Nanobody variants against bacterial ribosomal protein uL24

This site on uL24, a protein of the large ribosomal subunit, posed a mixed chemical problem. Its strands and loops set aliphatic side chains among charged ones, so a binder had to cover nonpolar surface without leaving charges or backbone groups short of partners.

Target sequence: MRIHRGDMVQVMAGKDKGKKGKVLATHAADNRLVVEGVGIATCHIKKQGTTPGQIIKIEKPIHASNVMILDPESGKPTRIGIKMEGTKKVRVAKKSGKTL

Starting nanobody (VHH): EVQLLESGGGEVQPGGSLRLSCAASGFTSTFSLSSWYRQAPGKQREWVSTITYYGRTYYAESVKGRFTISRDNAKNTLYLQMSSLRAEDTAVYYCAKIVMADSDSDEFEPLGEYWGQGTLVTVKP

The predicted pose of the binder on its target:
């Protein structure tokens, strides 16, 4: 997966289309990732003993195919290219050539 | 078999620190919440902190800034680092793990809840 934790992405399809957020986690085995503010679901933690239940909101994983990384120069979705800096490969935004 | 085992409890002076550990075994699901709860003598058990499967953390207001939840996925171990301890933090501390269904709905429904036996933390007056 070319998208890494910490990347800024935009959702390109589905309920959250157009939302932007930071990648909180990646799970390469199933090509999914978690984006801050995207895929929000309510989790109701059931009562245990006499303790009242808890309500939290969590980000559900989404498919990486439904997001694009944001170009750091323009702030718009871009494809990911690879360039060499010395002997190392680095990801670049294809539109601007800026390092990601 | 699913098991949670707490350790690290003990006596500490006010202002001191302890780190609690919770070793987990037998879990196969990736969709889980891991939490710490505590129960002081004569009181209801209260939620302390939660960490999500992707690492986001939540804290009860009474412990925010003093306690840190974390985990080591390689060791299947949940931690609670407690600092600036006060007498009011005296309690039996429980770890809990809640496994959730992977669904497309806007709500997760828990599949199961698992609890450890507890470890006692005493902050001397």
């Amino acid at each position: 997966m070319r998208i890494h934790r910490g990347d800024m992405v935009q959702v390109m399809a589905g309920k959250d289309k157009g939302k932007k957020g930071k990648v909180l986690a990646t799970h390469a085995a199933d090509n999914r990732l978690v984006v801050e503010g995207v895929g929000i679901a309510t989790c109701h933690i059931k009562k245990q003993g006499t303790t009242p239940g808890q309500i939290i909101k969590i980000e559900k994983p989404i498919h990486a195919s439904n997001v694009m990384i944001l170009d750091p120069e323009s702030g718009k979705p871009t494809r990911i290219g690879i360039k060499m800096e010395g002997t190392k490969k680095v990801r670049v935004a294809k539109k601007s050539g800026k390092t990601l | 078999e699913v098991q949670l085992l707490e350790s690290g409890g003990g006596e500490v002076q006010p202002g001191g620190s302890l780190r609690l550990s919770c070793a987990a075994s037998g879990f196969t699901s990736t969709f889980s919440l891991s939490s710490w709860y505590r129960q002081a003598p004569g009181k209801q058990r209260e939620w302390v902190s939660t960490i999500t499967y992707y690492g986001r953390t939540y804290y009860a207001e009474s412990v925010k800034g003093r306690f840190t939840i974390s985990r080591d996925n390689a060791k299947n171990t949940l931690y609670l680092q407690m600092s600036s301890l006060r007498a009011e933090d005296t309690a039996v501390y429980y770890c809990a793990k809640i496994v959730m269904a992977d669904s497309d709905s806007d709500e997760f429904e828990p599949l199961g809840e698992y609890w450890g036996q507890g470890t006692l933390v005493t902050v001397k007056p």

All structures and binding outcomes here were computed predictions, and none was measured in an assay. Numbering is sequential along each chain and follows no antibody scheme. Every mutation was made in the binder, and each design was compared with its parent, the best design up to that point.

1. The first design combined L to Y at position 33, R to Y at 56 and E to L at 113. L33 had grazed target C43 and I56, R56 had formed salt bridges with target E36 and E59, and E113 had hydrogen-bonded to the target K46 backbone. Predicted affinity went down. No reliable pose emerged, so the loss of the salt bridges was only one possible cause.

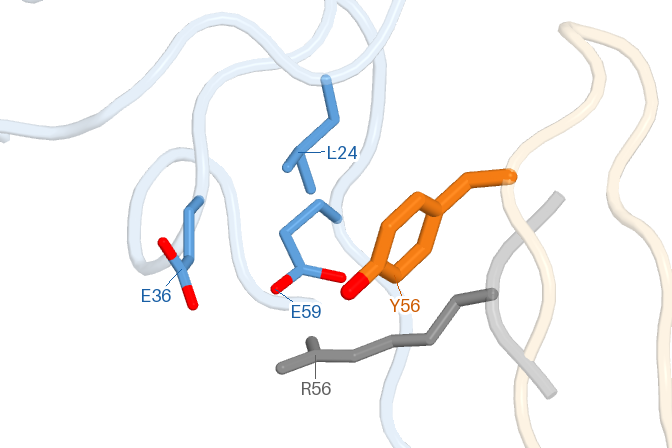
R to Y at position 56 near target L24, E36 and E59, with the old side chain gray, the new one orange and target residues blue. Dashes in these pictures mark polar contacts in a single prediction; the discussion ignores those that don't recur across predictions.

2. L to K at position 33 was paired with Y to F at 53. L33, in CDR1, had lain at the edge of target C43 and I56, and Y53, in CDR2, against target P61. The binder was predicted to bind far less tightly. Its placement was uncertain, though a charge beside nonpolar residues may have been costly.

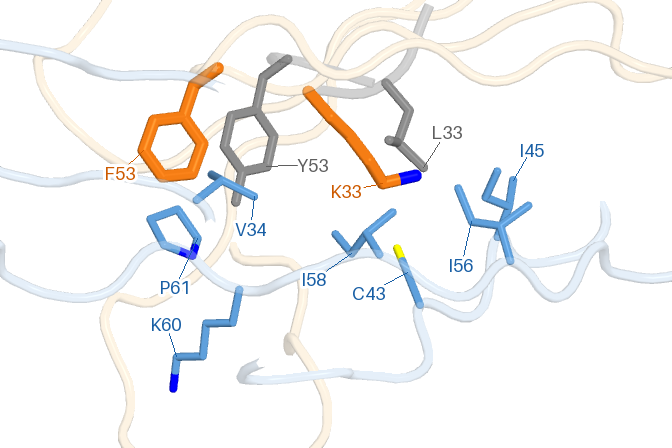
L to K at position 33 and Y to F at 53, near target C43, I56 and P61.

3. S to T at position 103 altered a CDR3 residue whose backbone hydrogen-bonded to target K60. Predicted affinity was essentially unaltered. Threonine kept the bond, as expected of a main-chain contact, and binder Y53 picked up target H27.

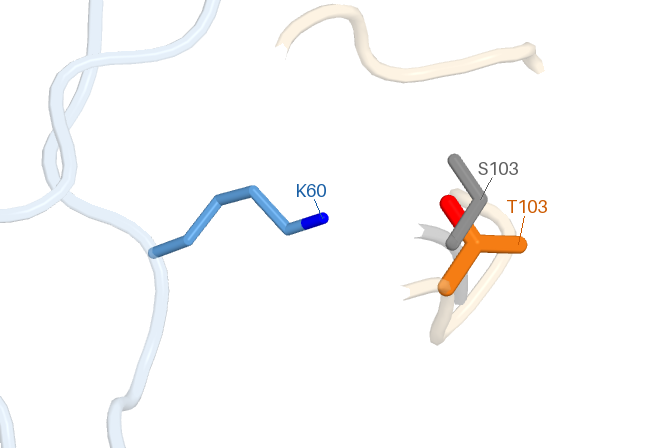
S to T at position 103, beside target K60.

4. CDR2 received T to V at position 52, Y to F at 53 and Y to P at 54. T52 had brushed target I58, Y53 had rested on target P61, and Y54 had covered target L24 and V34 while hydrogen-bonding to the target E59 backbone. The computed verdict was unfavorable. No dependable pose was obtained, but proline lacks the tyrosine hydroxyl and may also have distorted the loop.

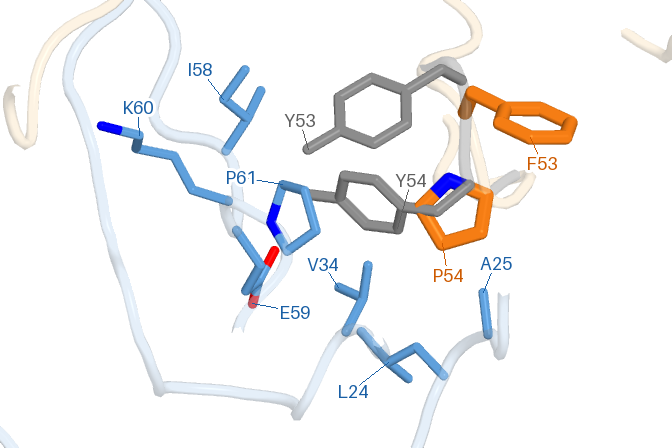
Y to P at position 54 and Y to F at 53, laid onto the parent's pose near target L24, V34, E59 and P61.

5. S to D at position 103 put an acid where the binder backbone met target K60. Predicted affinity stayed about the same. D103 kept the backbone bond and added a salt bridge to that lysine, perhaps too exposed to water to contribute much.

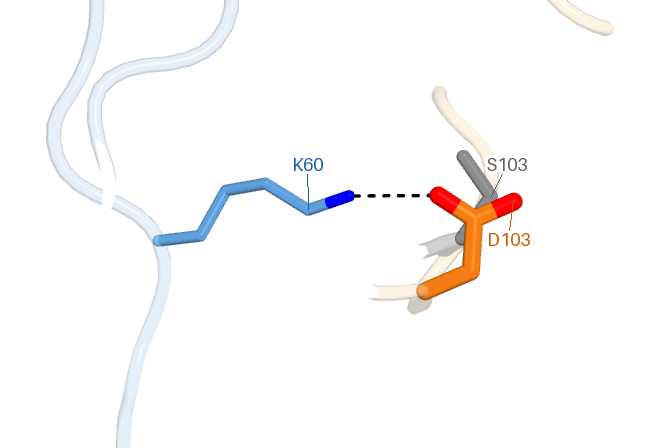
S to D at position 103, beside target K60.

6. This design carried R to S at position 56, M to E at 100 and D to V at 106. R56 had paired with target E36 and E59, M100 had leaned on target I58, and D106 had engaged target K15 and the target T42 backbone. In the prediction, the binder appeared to bind less tightly. It could not be placed with confidence; lost charge pairs and a new acid near nonpolar surface were both plausible causes.

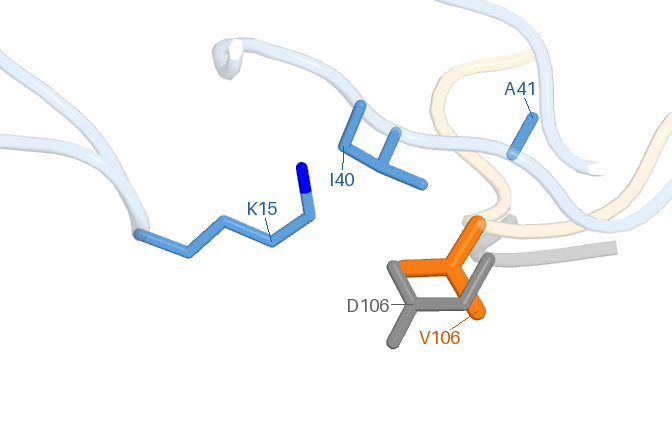
D to V at position 106, near target K15, I40 and A41.

7. E to I at position 113 replaced the CDR3 glutamate that hydrogen-bonded to the target K46 backbone. Predicted affinity improved, and this design replaced the start as parent. I113 only skimmed target I45 and Q48, but binder Y37 and E107 gained hydrogen bonds to target Q54 and H44, respectively. The benefit may have come indirectly, through better seating of the loop. Leucine here had been tried only alongside other mutations, in design 1.

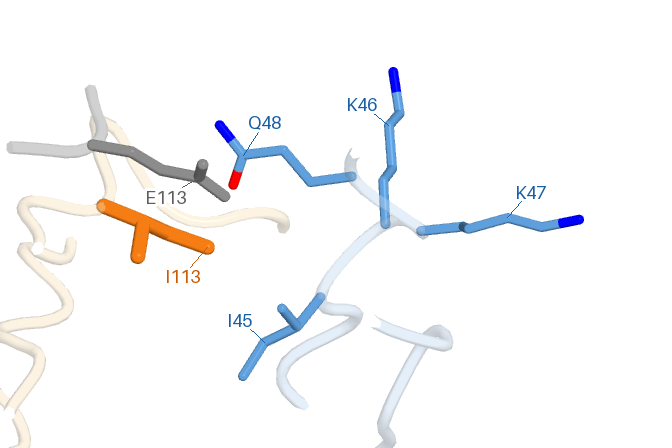
E to I at position 113, near target I45, K46, K47 and Q48.

8. E to I at position 109 replaced a glutamate that lay against target K46 and formed a salt bridge with it. The computed verdict was neutral. I109 found no lasting partner, while binder D102 gained a salt bridge to target K60, which may have offset the loss.

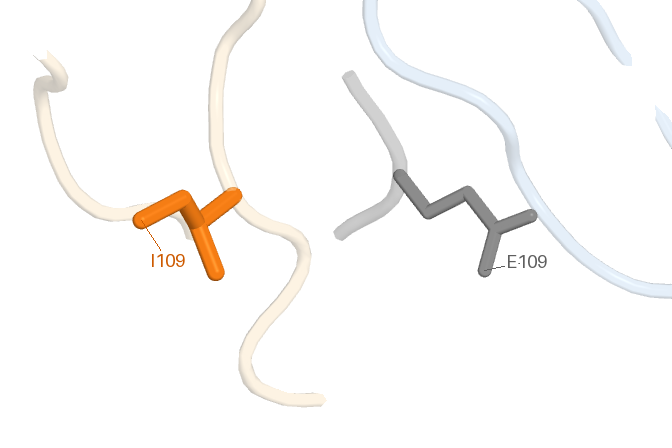
E to I at position 109, with the parent laid onto the new pose.

9. Y to N at position 54 came with F to M at 108. Y54 had contacted target L24, V34 and E59, hydrogen-bonding to the last. F108 had covered target A41, T42, C43 and I58, its backbone paired with target T42 and H44. Predicted affinity went down sharply. There was no trustworthy pose, and this design alone could not show which missing ring mattered.

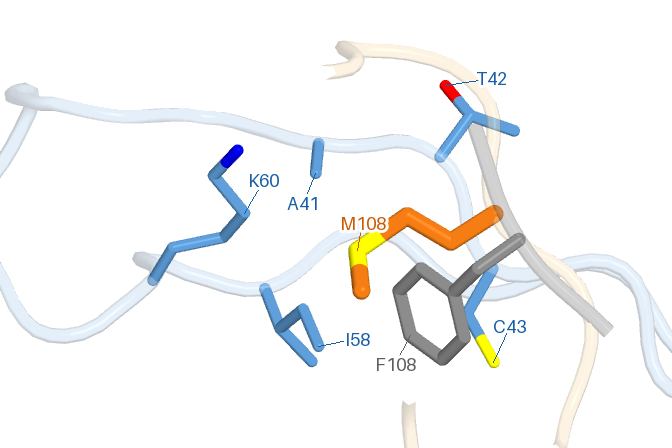
F to M at position 108, near target A41, T42, C43 and I58.

10. Y to R at position 54 changed only the tyrosine that sat on target L24, V34 and E59. The binder was predicted to bind far less tightly. No reliable pose was found. Although arginine could in principle pair with target E59, it probably could not reproduce the combined ring packing and hydrogen bonding.

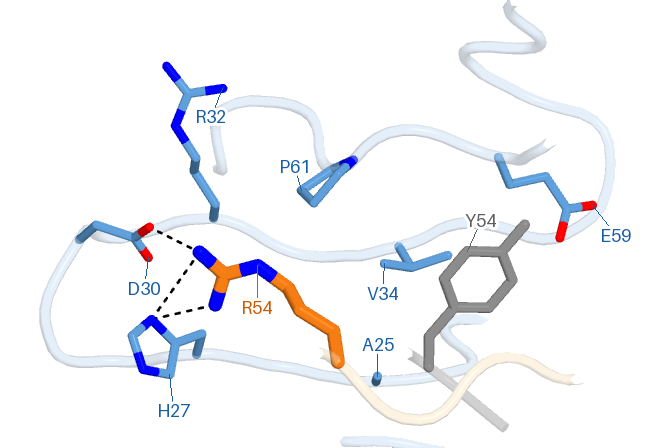
Y to R at position 54, near target H27, R32, V34 and E59.

11. F to M at position 108, now alone, replaced the ring over target A41, T42, C43 and I58. Predicted affinity was essentially unaltered. M108 retained packing only with target A41 but kept the backbone bonds to target T42 and H44. The ring therefore seemed dispensable, which pointed to N54 as the main liability in design 9.

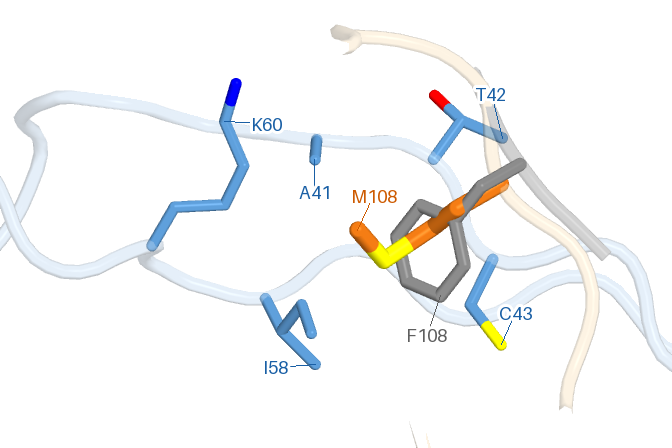
F to M at position 108, beside target A41, T42, C43, I58 and K60.

12. The mutations were Y to E at position 53, E to S at 107 and E to W at 109. Y53 had touched target H27, E107 had packed and hydrogen-bonded with target H44, and E109 had paired with target K46. The computed verdict was unfavorable. S107 kept the hydrogen bond and W109 met target H44, but E53 had no stable partner. Binder Y54 also lost its hold on target L24 and the target E59 backbone, a shift that may have explained the decline.

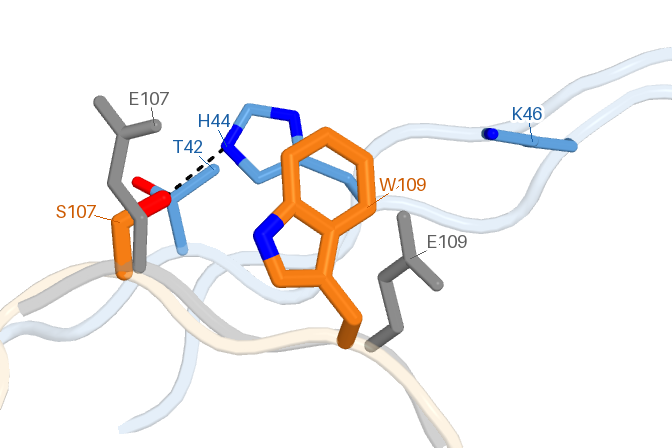
E to S at position 107 and E to W at 109, near target T42, H44 and K46.

13. CDR2 received T to V at position 52, Y to S at 53 and Y to L at 54. T52 had grazed target I58, Y53 had met target H27, and Y54 had spanned target L24, V34 and E59. Predicted affinity went down. V52 settled against target I58, but S53 lost contact and L54 only brushed target L24 and A25. Losing both rings probably outweighed the valine's closer fit.

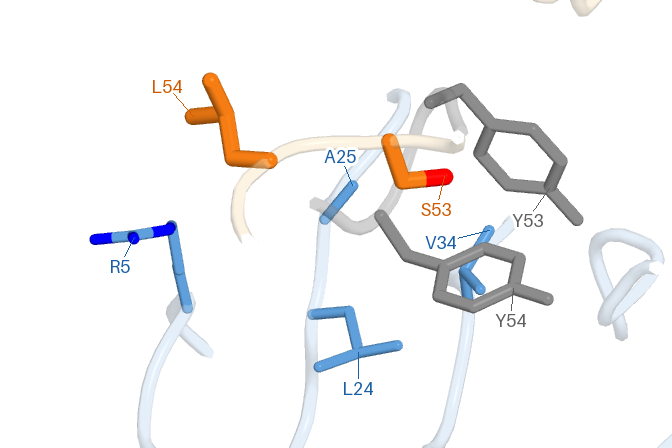
Y to L at position 54 and Y to S at 53, with the parent laid onto the new pose near target L24, A25 and V34.

14. Y to W at position 53 accompanied F to T at 108. Y53 had rested on target H27, and F108 on target A41, T42, C43 and I58. In the prediction, the binder appeared to bind more tightly, and both mutations joined I113 in the parent. W53 lay against target P61, while T108 touched target C43 and preserved the backbone pairing. The larger ring or threonine's preference for strands could have helped, but neither was tested alone.

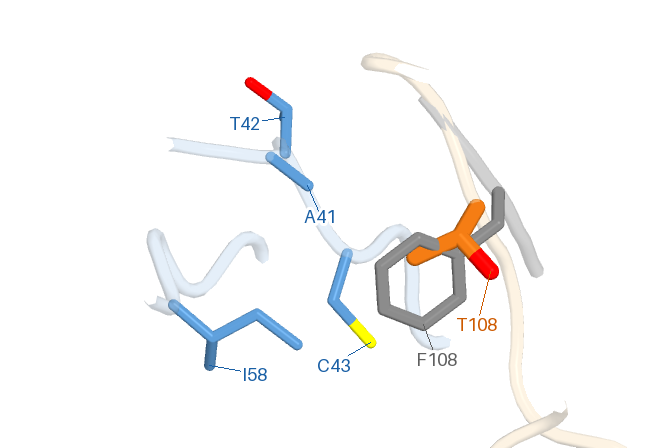
F to T at position 108, near target A41, T42, C43 and I58.

15. I to D at position 98 was combined with T to V at 108. I98 had leaned on target I45, and T108 had touched target C43 while pairing with the backbone of target T42 and H44. Predicted affinity was compromised. D98 made no lasting contact, V108 met target K60 but lost the bond to target H44, and several framework contacts disappeared. Since valine resembles threonine in shape, the new charge beside target I45 seemed the likelier cause.

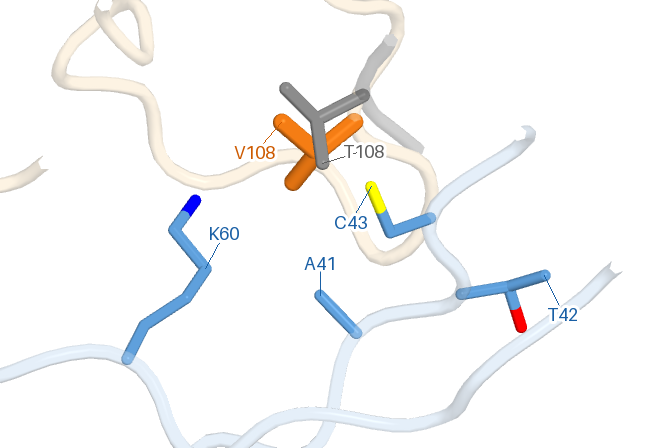
T to V at position 108, near target A41, T42, C43 and K60.

16. M to L at position 100 replaced a side chain resting on target C43. The computed verdict was neutral. L100 made only light contact with target C43 and I58, suggesting that a snug fit was not essential here.

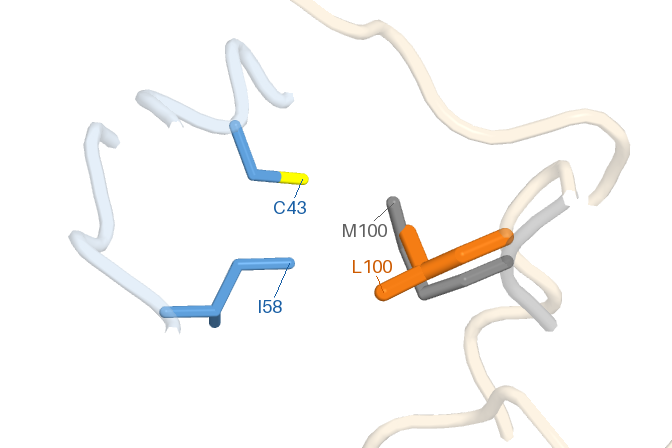
M to L at position 100, near target C43 and I58.

17. This design carried T to D at position 30, R to K at 56 and T to I at 108. T30 had lacked a stable partner, R56 had packed and paired with target E59, and T108 had lain along target T42, C43 and H44. Predicted affinity went up, and all three mutations entered the parent. D30 hydrogen-bonded to target H27, K56 kept the salt bridge, and I108 kept both the backbone pairing and the contact with target C43. The new bond or the more hydrophobic residue at 108 might have contributed.

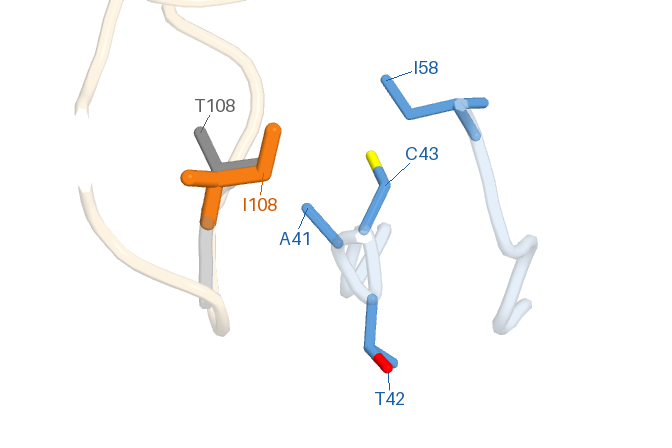
T to I at position 108, near target A41, T42, C43 and I58.

18. D to G at position 30 removed the side chain that hydrogen-bonded to target H27. The binder was predicted to bind about as tightly, and the parent was kept. G30 had no steady contact, so that bond seemed unnecessary, and the gain in design 17 more likely came from K56, I108 or both.

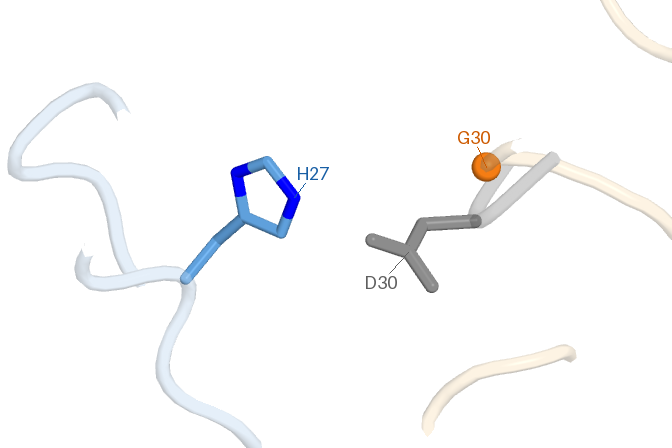
D to G at position 30, beside target H27.

Design 17 was the best overall, differing from the start by D30, W53, K56, I108 and I113. Its predicted binding was far better than that of the start, and its interface was modelled with moderate confidence.

Final sequence: EVQLLESGGGEVQPGGSLRLSCAASGFTSDFSLSSWYRQAPGKQREWVSTITWYGKTYYAESVKGRFTISRDNAKNTLYLQMSSLRAEDTAVYYCAKIVMADSDSDEIEPLGIYWGQGTLVTVKP

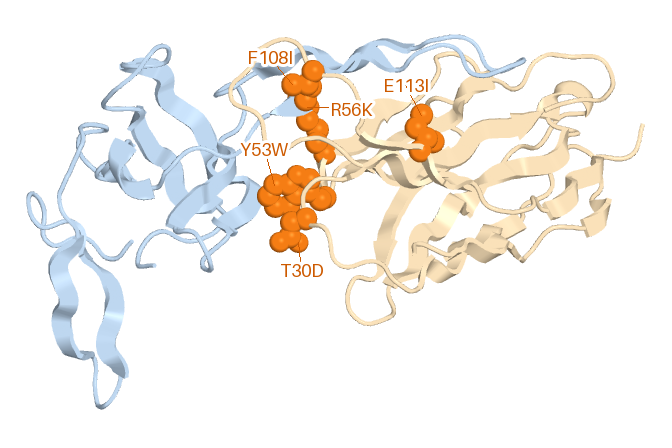
The final complex, with the target pale blue, the binder pale orange and the side chains that differ from the start as orange spheres.

The predictions favored a binder with an aromatic CDR2 and a CDR3 paired along a target strand. Binder Y54, on target L24, V34 and E59, was the clearest requirement, since every design that replaced it fared worse. Beside it, the best design placed W53 over target V34 and P61. In CDR3, positions 106 and 108 supplied the backbone pairing with target T42 and H44. Position 108 needed no ring, and the beta-branched threonine and isoleucine each appeared in improved designs. At 113, isoleucine was favored over glutamate.

Around this core, the favored design kept a positive residue at 56 for target E59, acids at 102 and 106 for target R32, K15 and K60, and framework contacts with target T51, P52 and Q54. Individual polar contacts at binder positions 30, 103 and 109 made little difference. The predictions argued against giving up Y54 and, more tentatively because those mutations came in combinations, against charges at binder positions 33, 53, 98 and 100, which faced largely nonpolar parts of the target.